Q: What surface of the target does this antibody Fv cover?

A: The target is a helix-hairpin-helix DNA-binding motif class 1 domain-containing protein from Thioalkalivibrio. The Fv covers a glutamate-rich helical face with exposed hydrophobic side chains, plus the adjoining loops. All structures and binding effects here are inferred by computation, not observed.

Q: These are the starting sequences.

Target: MALGLSLGSPVTAGEQVPVNVNSAPLEELVTLSNVGEVTARAILEHREEHGDFESVQALTEVSGIGERTVEMNLDRIELE

Starting Fv: VH: EVTLKESGPALVKPTQTLTLTCTFSGFSLATGGKGGGWIRQPPGKALEWLANIYRRNRKAYNPSLKNRLTISKDTSKNQVVLTMTNMDPVDTATYYCARVRLMTFDVWGQGTMVTVSS VL: DIQMTQSPSSLSASVGDRVTITCLASEDIFNFLAWYQQKPGKAPKLLIYAADDLQSGVPSRFSGSGSGTDYTLTISSLQPEDFATYYCQQYFKEPYTFGGGTKVEIK

Computed backbone of the complex, before any changes:
Amino acid sequence: MALGLSLGSPVTAGEQVPVNVNSAPLEELVTLSNVGEVTARAILEHREEHGDFESVQALTEVSGIGERTVEMNLDRIELE
Amino acid sequence: EVTLKESGPALVKPTQTLTLTCTFSGFSLATGGKGGGWIRQPPGKALEWLANIYRRNRKAYNPSLKNRLTISKDTSKNQVVLTMTNMDPVDTATYYCARVRLMTFDVWGQGTMVTVSS
Amino acid sequence: DIQMTQSPSSLSASVGDRVTITCLASEDIFNFLAWYQQKPGKAPKLLIYAADDLQSGVPSRFSGSGSGTDYTLTISSLQPEDFATYYCQQYFKEPYTFGGGTKVEIK
Repeated sequence: MALGLSLGSPVTAGEQVPVNVNSAPLEELVTLSNVGEVTARAILEHREEHGDFESVQALTEVSGIGERTVEMNLDRIELE
Repeated sequence: EVTLKESGPALVKPTQTLTLTCTFSGFSLATGGKGGGWIRQPPGKALEWLANIYRRNRKAYNPSLKNRLTISKDTSKNQVVLTMTNMDPVDTATYYCARVRLMTFDVWGQGTMVTVSS
Repeated sequence: DIQMTQSPSSLSASVGDRVTITCLASEDIFNFLAWYQQKPGKAPKLLIYAADDLQSGVPSRFSGSGSGTDYTLTISSLQPEDFATYYCQQYFKEPYTFGGGTKVEIK
């Protein structure tokens, strides 16, 4: 997997790095498909205002995240 | 009104360990959903990020100093604590704590000057 | 590490002038850029976050712009209380690096 960051240790296989949506920094959040600056910021706002996402489906409460975005990232999203 | 106050020694001898405490007022570290961080500024020089601690206790350190820094959070005392080992005269600086909101530093303490000399 | 190159290092301006300060990142930071104001002997104060969002309580004469690697802080009409040192900071990727600062002085 490539991390989307220049850290010098890319993985060439198609395996995707998990992203913990309750703790990940911005540089990890923006690696999610269909998640750019605005949506990553909205994830952070949710964490600060409402606390942890209690389920993967709760991500759809974030502006800019619909069921398609959740489905696209399903294998990568972690809560713990 | 959210305020932060740094406390700790003003003078430290070389090789000693510095412990700085940041006390939050008007904001709860336990329930407020935001973290804390530390930044330093040598006299007349630019700001340098040291460490952050986030609401879920994920910690991040400046890698140039990572073996020397420890950050922790005591929510019962509403405090963020920084420990820095093996102090050297080049570490003489004003040390600031700050609240981390959306990964930025939105509220800063007044700073505490730490001088490292024999 | 992402290097932040700030220019100019200092400038002299008169009250009422339009002042611009630039900040160049060594790689894309996706608008995760903050601007701070620091007066002598005081802590920094957050002015702008997310490249162009004004922090609550900051006067509207301050604005931010830019994208990718190139960012700008603008003071539309410089006031006496604006003489200070300004720092940019990227908060996209650890370590969260600051620019070297721009000192704005009275002419």

How do we follow the changes?

A: Numbering is sequential along each chain, with no antibody scheme. Antibody residues are marked heavy or light. Each step makes one replacement in the template, the best design so far, and is compared with it.

Q: What does light Phe92Trp do?

A: It is predicted to diminish binding greatly. In CDR-L3, the phenylalanine rests against target Glu27 and Val30. Tryptophan may be too bulky there, but the variant has no reliable pose to confirm that.

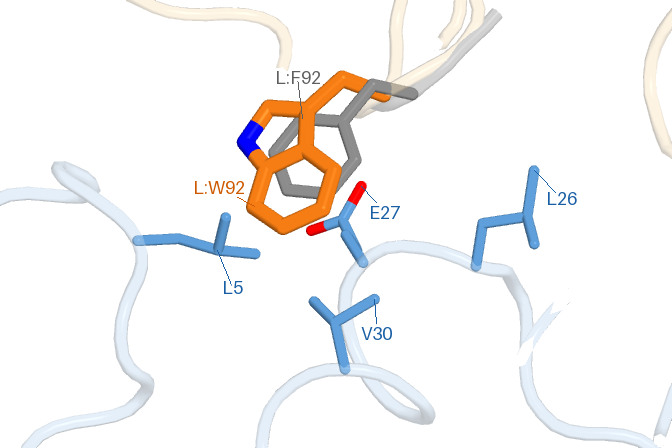
Light Phe92Trp is laid onto the template's pose near target Leu26, Glu27 and Val30, with the old side chain gray, the new one orange and target residues blue. Only one of the repeated predictions is pictured each time, with dashes for its possible hydrogen bonds; the description keeps to bonds found in a majority of the models.

Q: And heavy Arg56Asn?

A: Predicted affinity is higher, and this becomes the template. The CDR-H2 arginine lies against target Asn22 and Ser23 and forms salt bridges with Asp52 and Glu80. Asparagine instead hydrogen-bonds to the target's Asn22 backbone and to Asp52, so a short polar group may fit these loops better than a long charged one. Nearby, heavy Arg55 moves its hydrogen bond from the backbone of target Asn22 to that of Glu48, escaping the like charge of target Arg47.

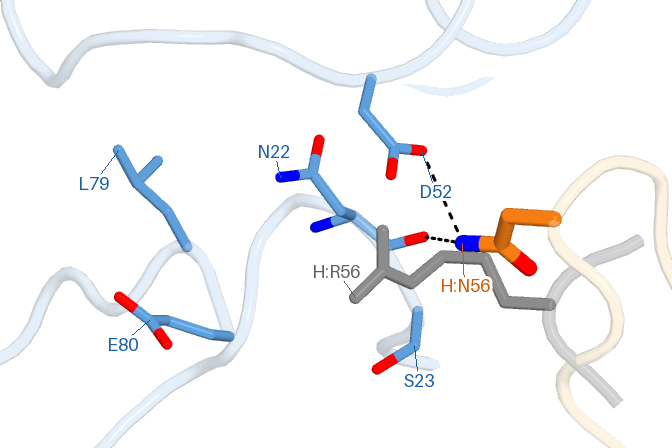
Heavy Arg56Asn is shown with target Asn22, Ser23, Asp52 and Glu80.

Q: How does light Lys93Arg fare?

A: Predicted affinity is much lower. Either side chain at this CDR-L3 position touches target Glu27 and forms a salt bridge with it, so the local contacts don't explain the drop. Elsewhere, heavy Arg55 and Asn56 lose hydrogen bonds to target Glu48 and Asp52, respectively, which may contribute, although other polar contacts form.

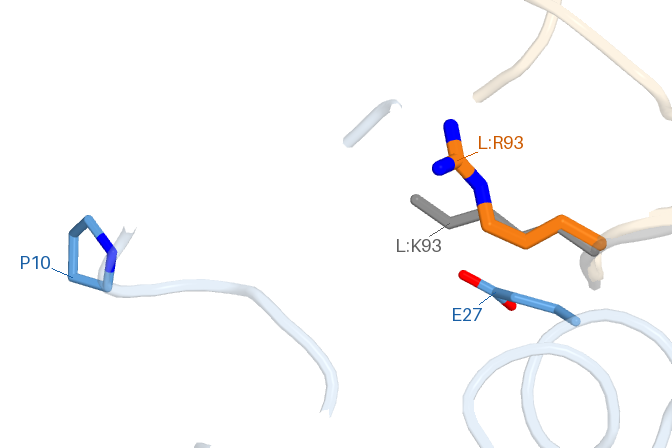
Light Lys93Arg appears beside target Pro10 and Glu27.

Q: What about heavy Val100His?

A: This replacement is predicted to diminish binding sharply. The CDR-H3 valine only grazes target Glu48, and histidine makes no lasting target contact. The larger ring may act indirectly by disturbing the loops, since the same two hydrogen bonds disappear, along with the salt bridge from light Lys93 to target Glu27.

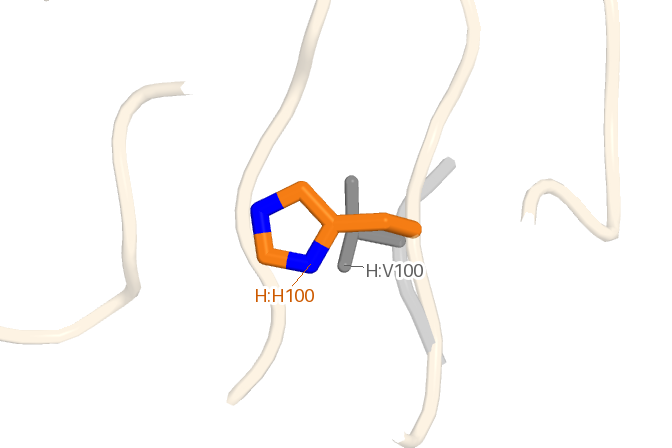
Heavy Val100His is shown with no target residue near enough to draw.

Q: What happens with heavy Met103Gly?

A: Predicted affinity is far lower. The methionine reaches from CDR-H3 to target Leu26 and Leu44, while the glycine variant cannot be placed with confidence. Removing the side chain altogether may leave a gap or make the loop too flexible.

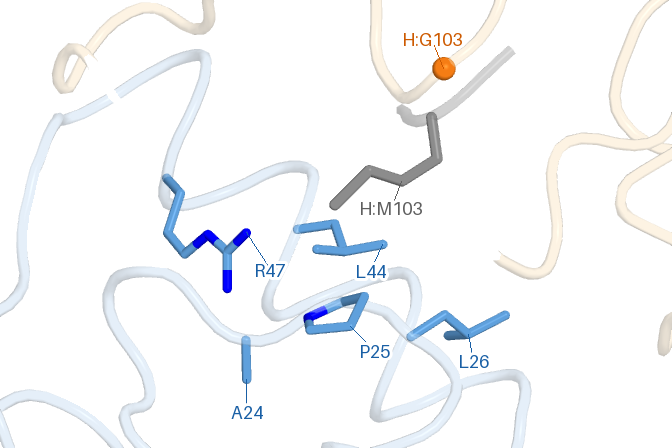
Heavy Met103Gly is drawn with target Pro25, Leu26 and Leu44.

Q: And its neighbour, heavy Leu102Tyr?

A: It is predicted to diminish binding severely. Leucine nestles against target Leu44, Glu45 and Glu48, and its backbone hydrogen-bonds to Glu48. A long, rigid ring may not fit against that helix, though the variant's pose is uncertain.

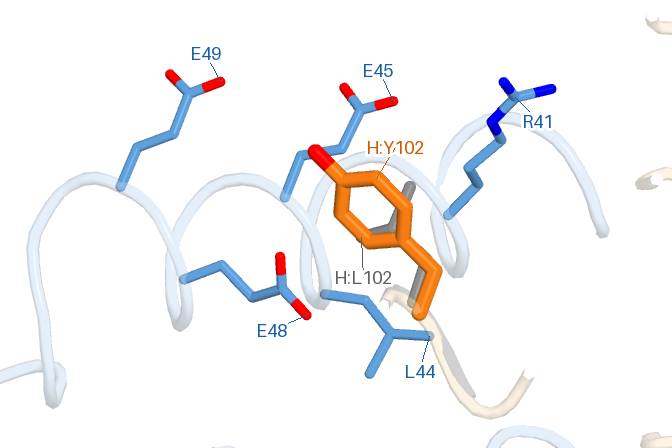
Heavy Leu102Tyr appears with target Leu44, Glu45 and Glu48.

Q: What does light Phe92Leu give?

A: Much lower predicted affinity. In this template, the phenylalanine covers target Leu26, Glu27 and Val30, with a hydrogen bond between its backbone and that of Glu27. Leucine yields no dependable pose, suggesting that hydrophobic character alone is not enough.

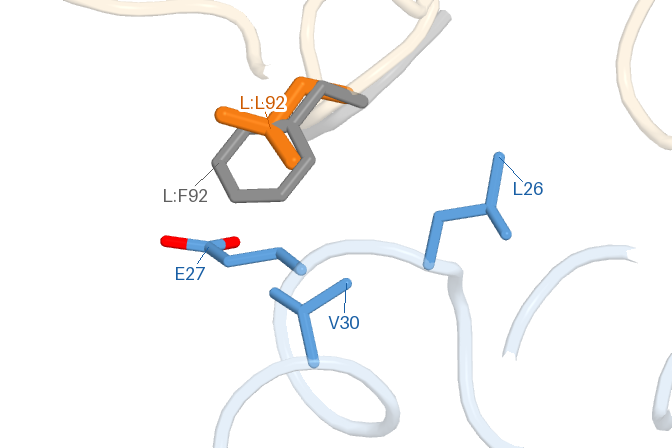
Light Phe92Leu is shown with target Leu26, Glu27 and Val30.

Q: How about light Phe32Val?

A: This step is predicted to diminish binding greatly. The CDR-L1 ring lies against target Leu26 and Glu37. Valine is probably too short to span them, though its contacts cannot be assigned reliably.

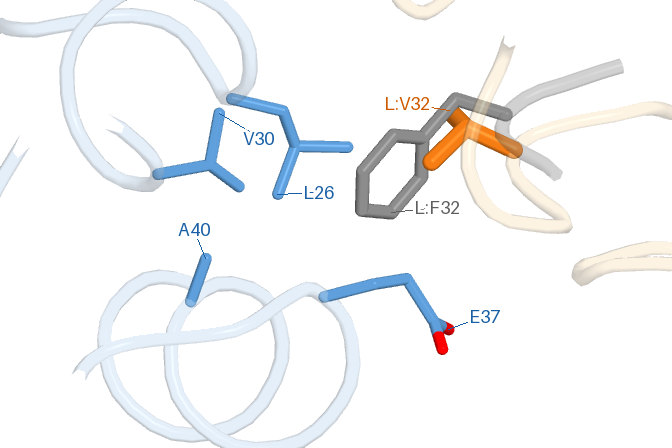
Light Phe32Val is drawn beside target Leu26, Val30 and Glu37.

Q: What does light Tyr49Asn do in the framework?

A: Predicted affinity is about the same, so the template keeps tyrosine. The ring only brushes target Arg41, whereas asparagine hydrogen-bonds to it. However, heavy Arg101 now sits near that same arginine, and repulsion may offset the new bond.

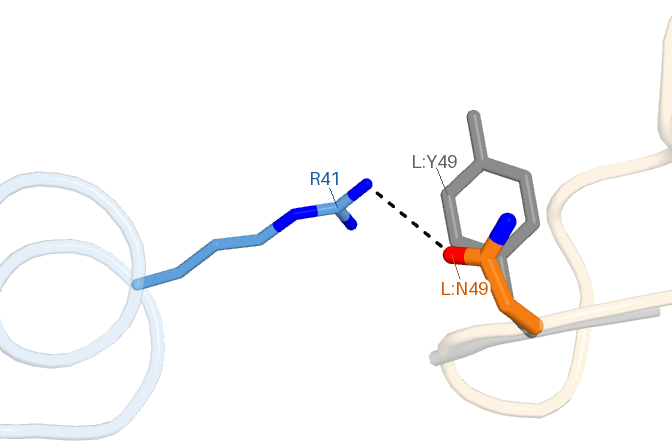
Light Tyr49Asn appears with target Arg41.

Q: And heavy Arg55Phe?

A: Predicted affinity is far lower. The CDR-H2 arginine hydrogen-bonds to the backbone of target Arg47 and Glu48, near a helix end, and rests on Gly51. Phenylalanine cannot donate those bonds and merely skims Arg47 and Glu48, which plausibly explains the loss.

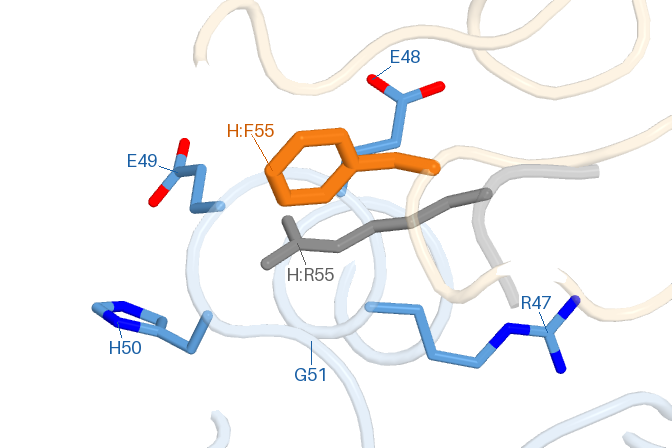
Heavy Arg55Phe is shown with target Arg47, Glu48 and Gly51.

Q: What about heavy Arg55Asp?

A: It too is predicted to diminish binding sharply. Aspartate keeps no steady hold on the target. It is short and negative, probably a poor match for the backbone carbonyls that arginine reaches and for the acidic residues around them.

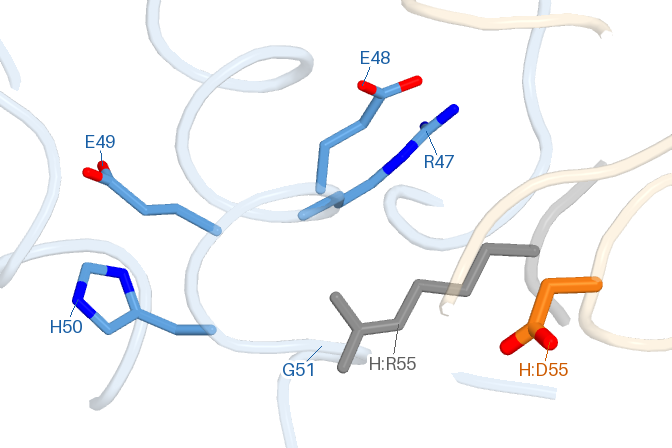
Heavy Arg55Asp is drawn beside target Arg47 through Gly51.

Q: How does light Phe92Val compare with the template?

A: Its predicted affinity is much lower, and no trustworthy pose emerges. Valine probably cannot cover target Leu26, Glu27 and Val30 as the ring does. With tryptophan and leucine also losing, the site appears to prefer phenylalanine's particular size and shape.

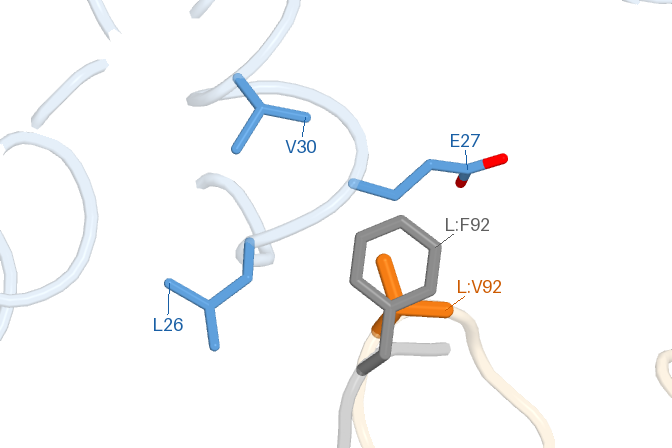
Light Phe92Val appears with target Leu26, Glu27 and Val30.

Q: What is the effect of heavy Asn56Lys?

A: It is predicted to diminish binding greatly. Lysine could in principle pair with target Asp52, but the variant has no convincing pose. Like the earlier arginine, it may be too long to reproduce asparagine's bonds to Asp52 and the Asn22 backbone.

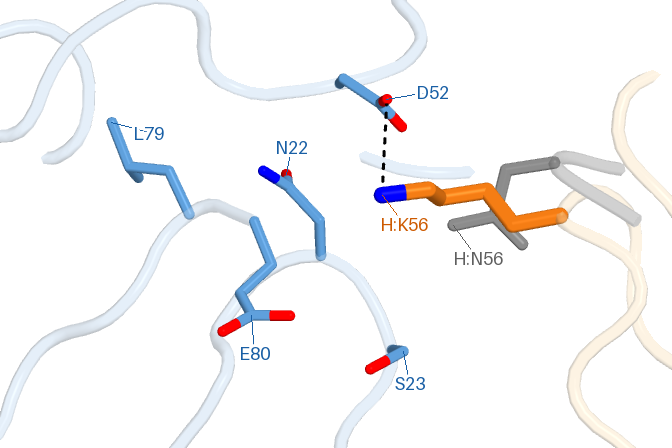
Heavy Asn56Lys is shown with target Asn22, Asp52 and Glu80.

Q: And heavy Asn56Leu?

A: Again, predicted affinity is far lower, with the pose unresolved. Leucine is near asparagine in size, but its side chain cannot hydrogen-bond to target Asn22 or Asp52. Polarity therefore seems to matter as well as length.

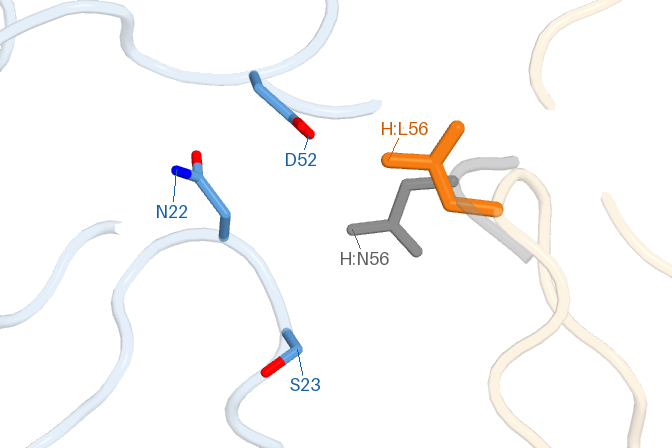
Heavy Asn56Leu is drawn with target Asn22, Ser23 and Asp52.

Q: What does light Phe30Leu do?

A: It is predicted to boost binding, and it joins heavy Arg56Asn in the template. The CDR-L1 phenylalanine hardly reaches target Glu37, whereas leucine settles against target Val30, a hydrophobic pairing that may account for the gain. Heavy Arg58 also picks up a hydrogen bond to the backbone of target Ser23.

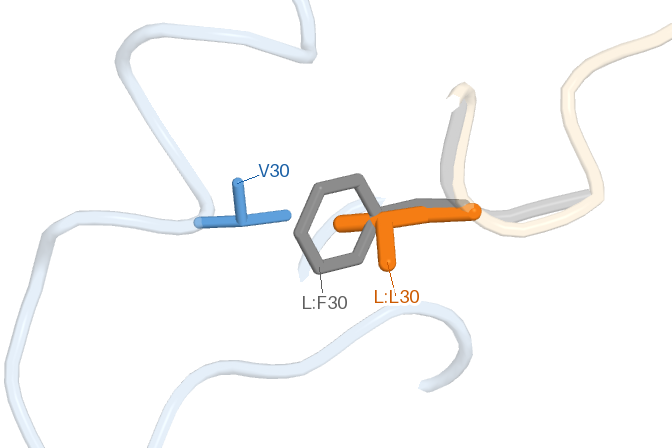
Light Phe30Leu appears beside target Val30.

Q: How does heavy Met103Glu fare?

A: Predicted affinity is higher, so the replacement is kept. In this template methionine leans on target Leu44, while glutamate makes only glancing contact with Leu26 and Leu44. These contacts don't explain the gain. Given the glycine result, having a side chain here may matter more than its being hydrophobic.

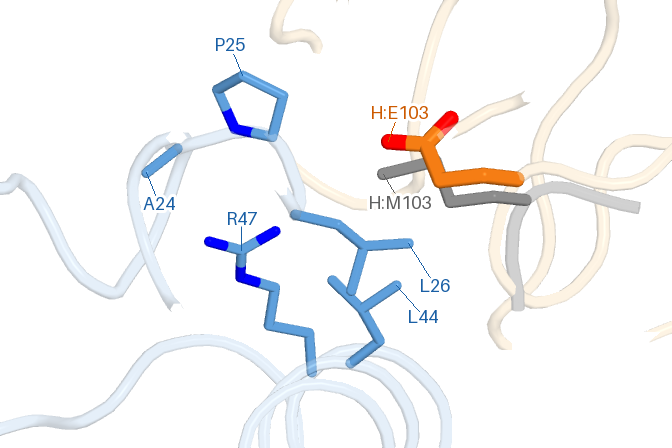
Heavy Met103Glu is shown with target Leu26, Leu44 and Arg47.

Q: Which design is best overall?

A: The one carrying heavy Arg56Asn/Met103Glu and light Phe30Leu. Its predicted affinity is much higher than that of the starting Fv, and its interface is modelled with confidence.

Final Fv: VH: EVTLKESGPALVKPTQTLTLTCTFSGFSLATGGKGGGWIRQPPGKALEWLANIYRNNRKAYNPSLKNRLTISKDTSKNQVVLTMTNMDPVDTATYYCARVRLETFDVWGQGTMVTVSS VL: DIQMTQSPSSLSASVGDRVTITCLASEDILNFLAWYQQKPGKAPKLLIYAADDLQSGVPSRFSGSGSGTDYTLTISSLQPEDFATYYCQQYFKEPYTFGGGTKVEIK

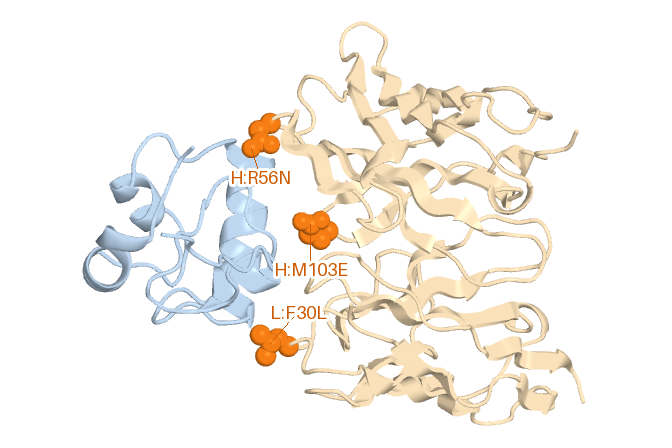
The whole final complex has the target in pale blue, the binder in pale orange and the side chains that differ from the start as orange spheres.

Q: So what does this target want from a binder?

A: The predictions favor closely fitted hydrophobic side chains on the helices: light Phe32, Tyr91 and Phe92 around target Leu26, light Leu30 on target Val30, and heavy Leu102 against target Leu44, Glu45 and Glu48. At the helix end and loops they favor hydrogen bonding, with long heavy Arg55 reaching the target's Glu48 backbone and short heavy Asn56 linking target Asn22 and Asp52. Light Asn31 and Asp53 add polar contacts with target Glu37 and Arg41, though no step tests them. Glutamate is preferred at heavy 103 and lysine at light 93, for unclear reasons.

The predictions argue against resizing light Phe92, shrinking light Phe32, putting rings at heavy 100 or 102, or putting glycine at heavy 103. They also disfavor removing the hydrogen-bond donors at heavy 55 and 56. Although the surface is acidic, a long positive side chain at heavy 56 fares worse than a neutral amide.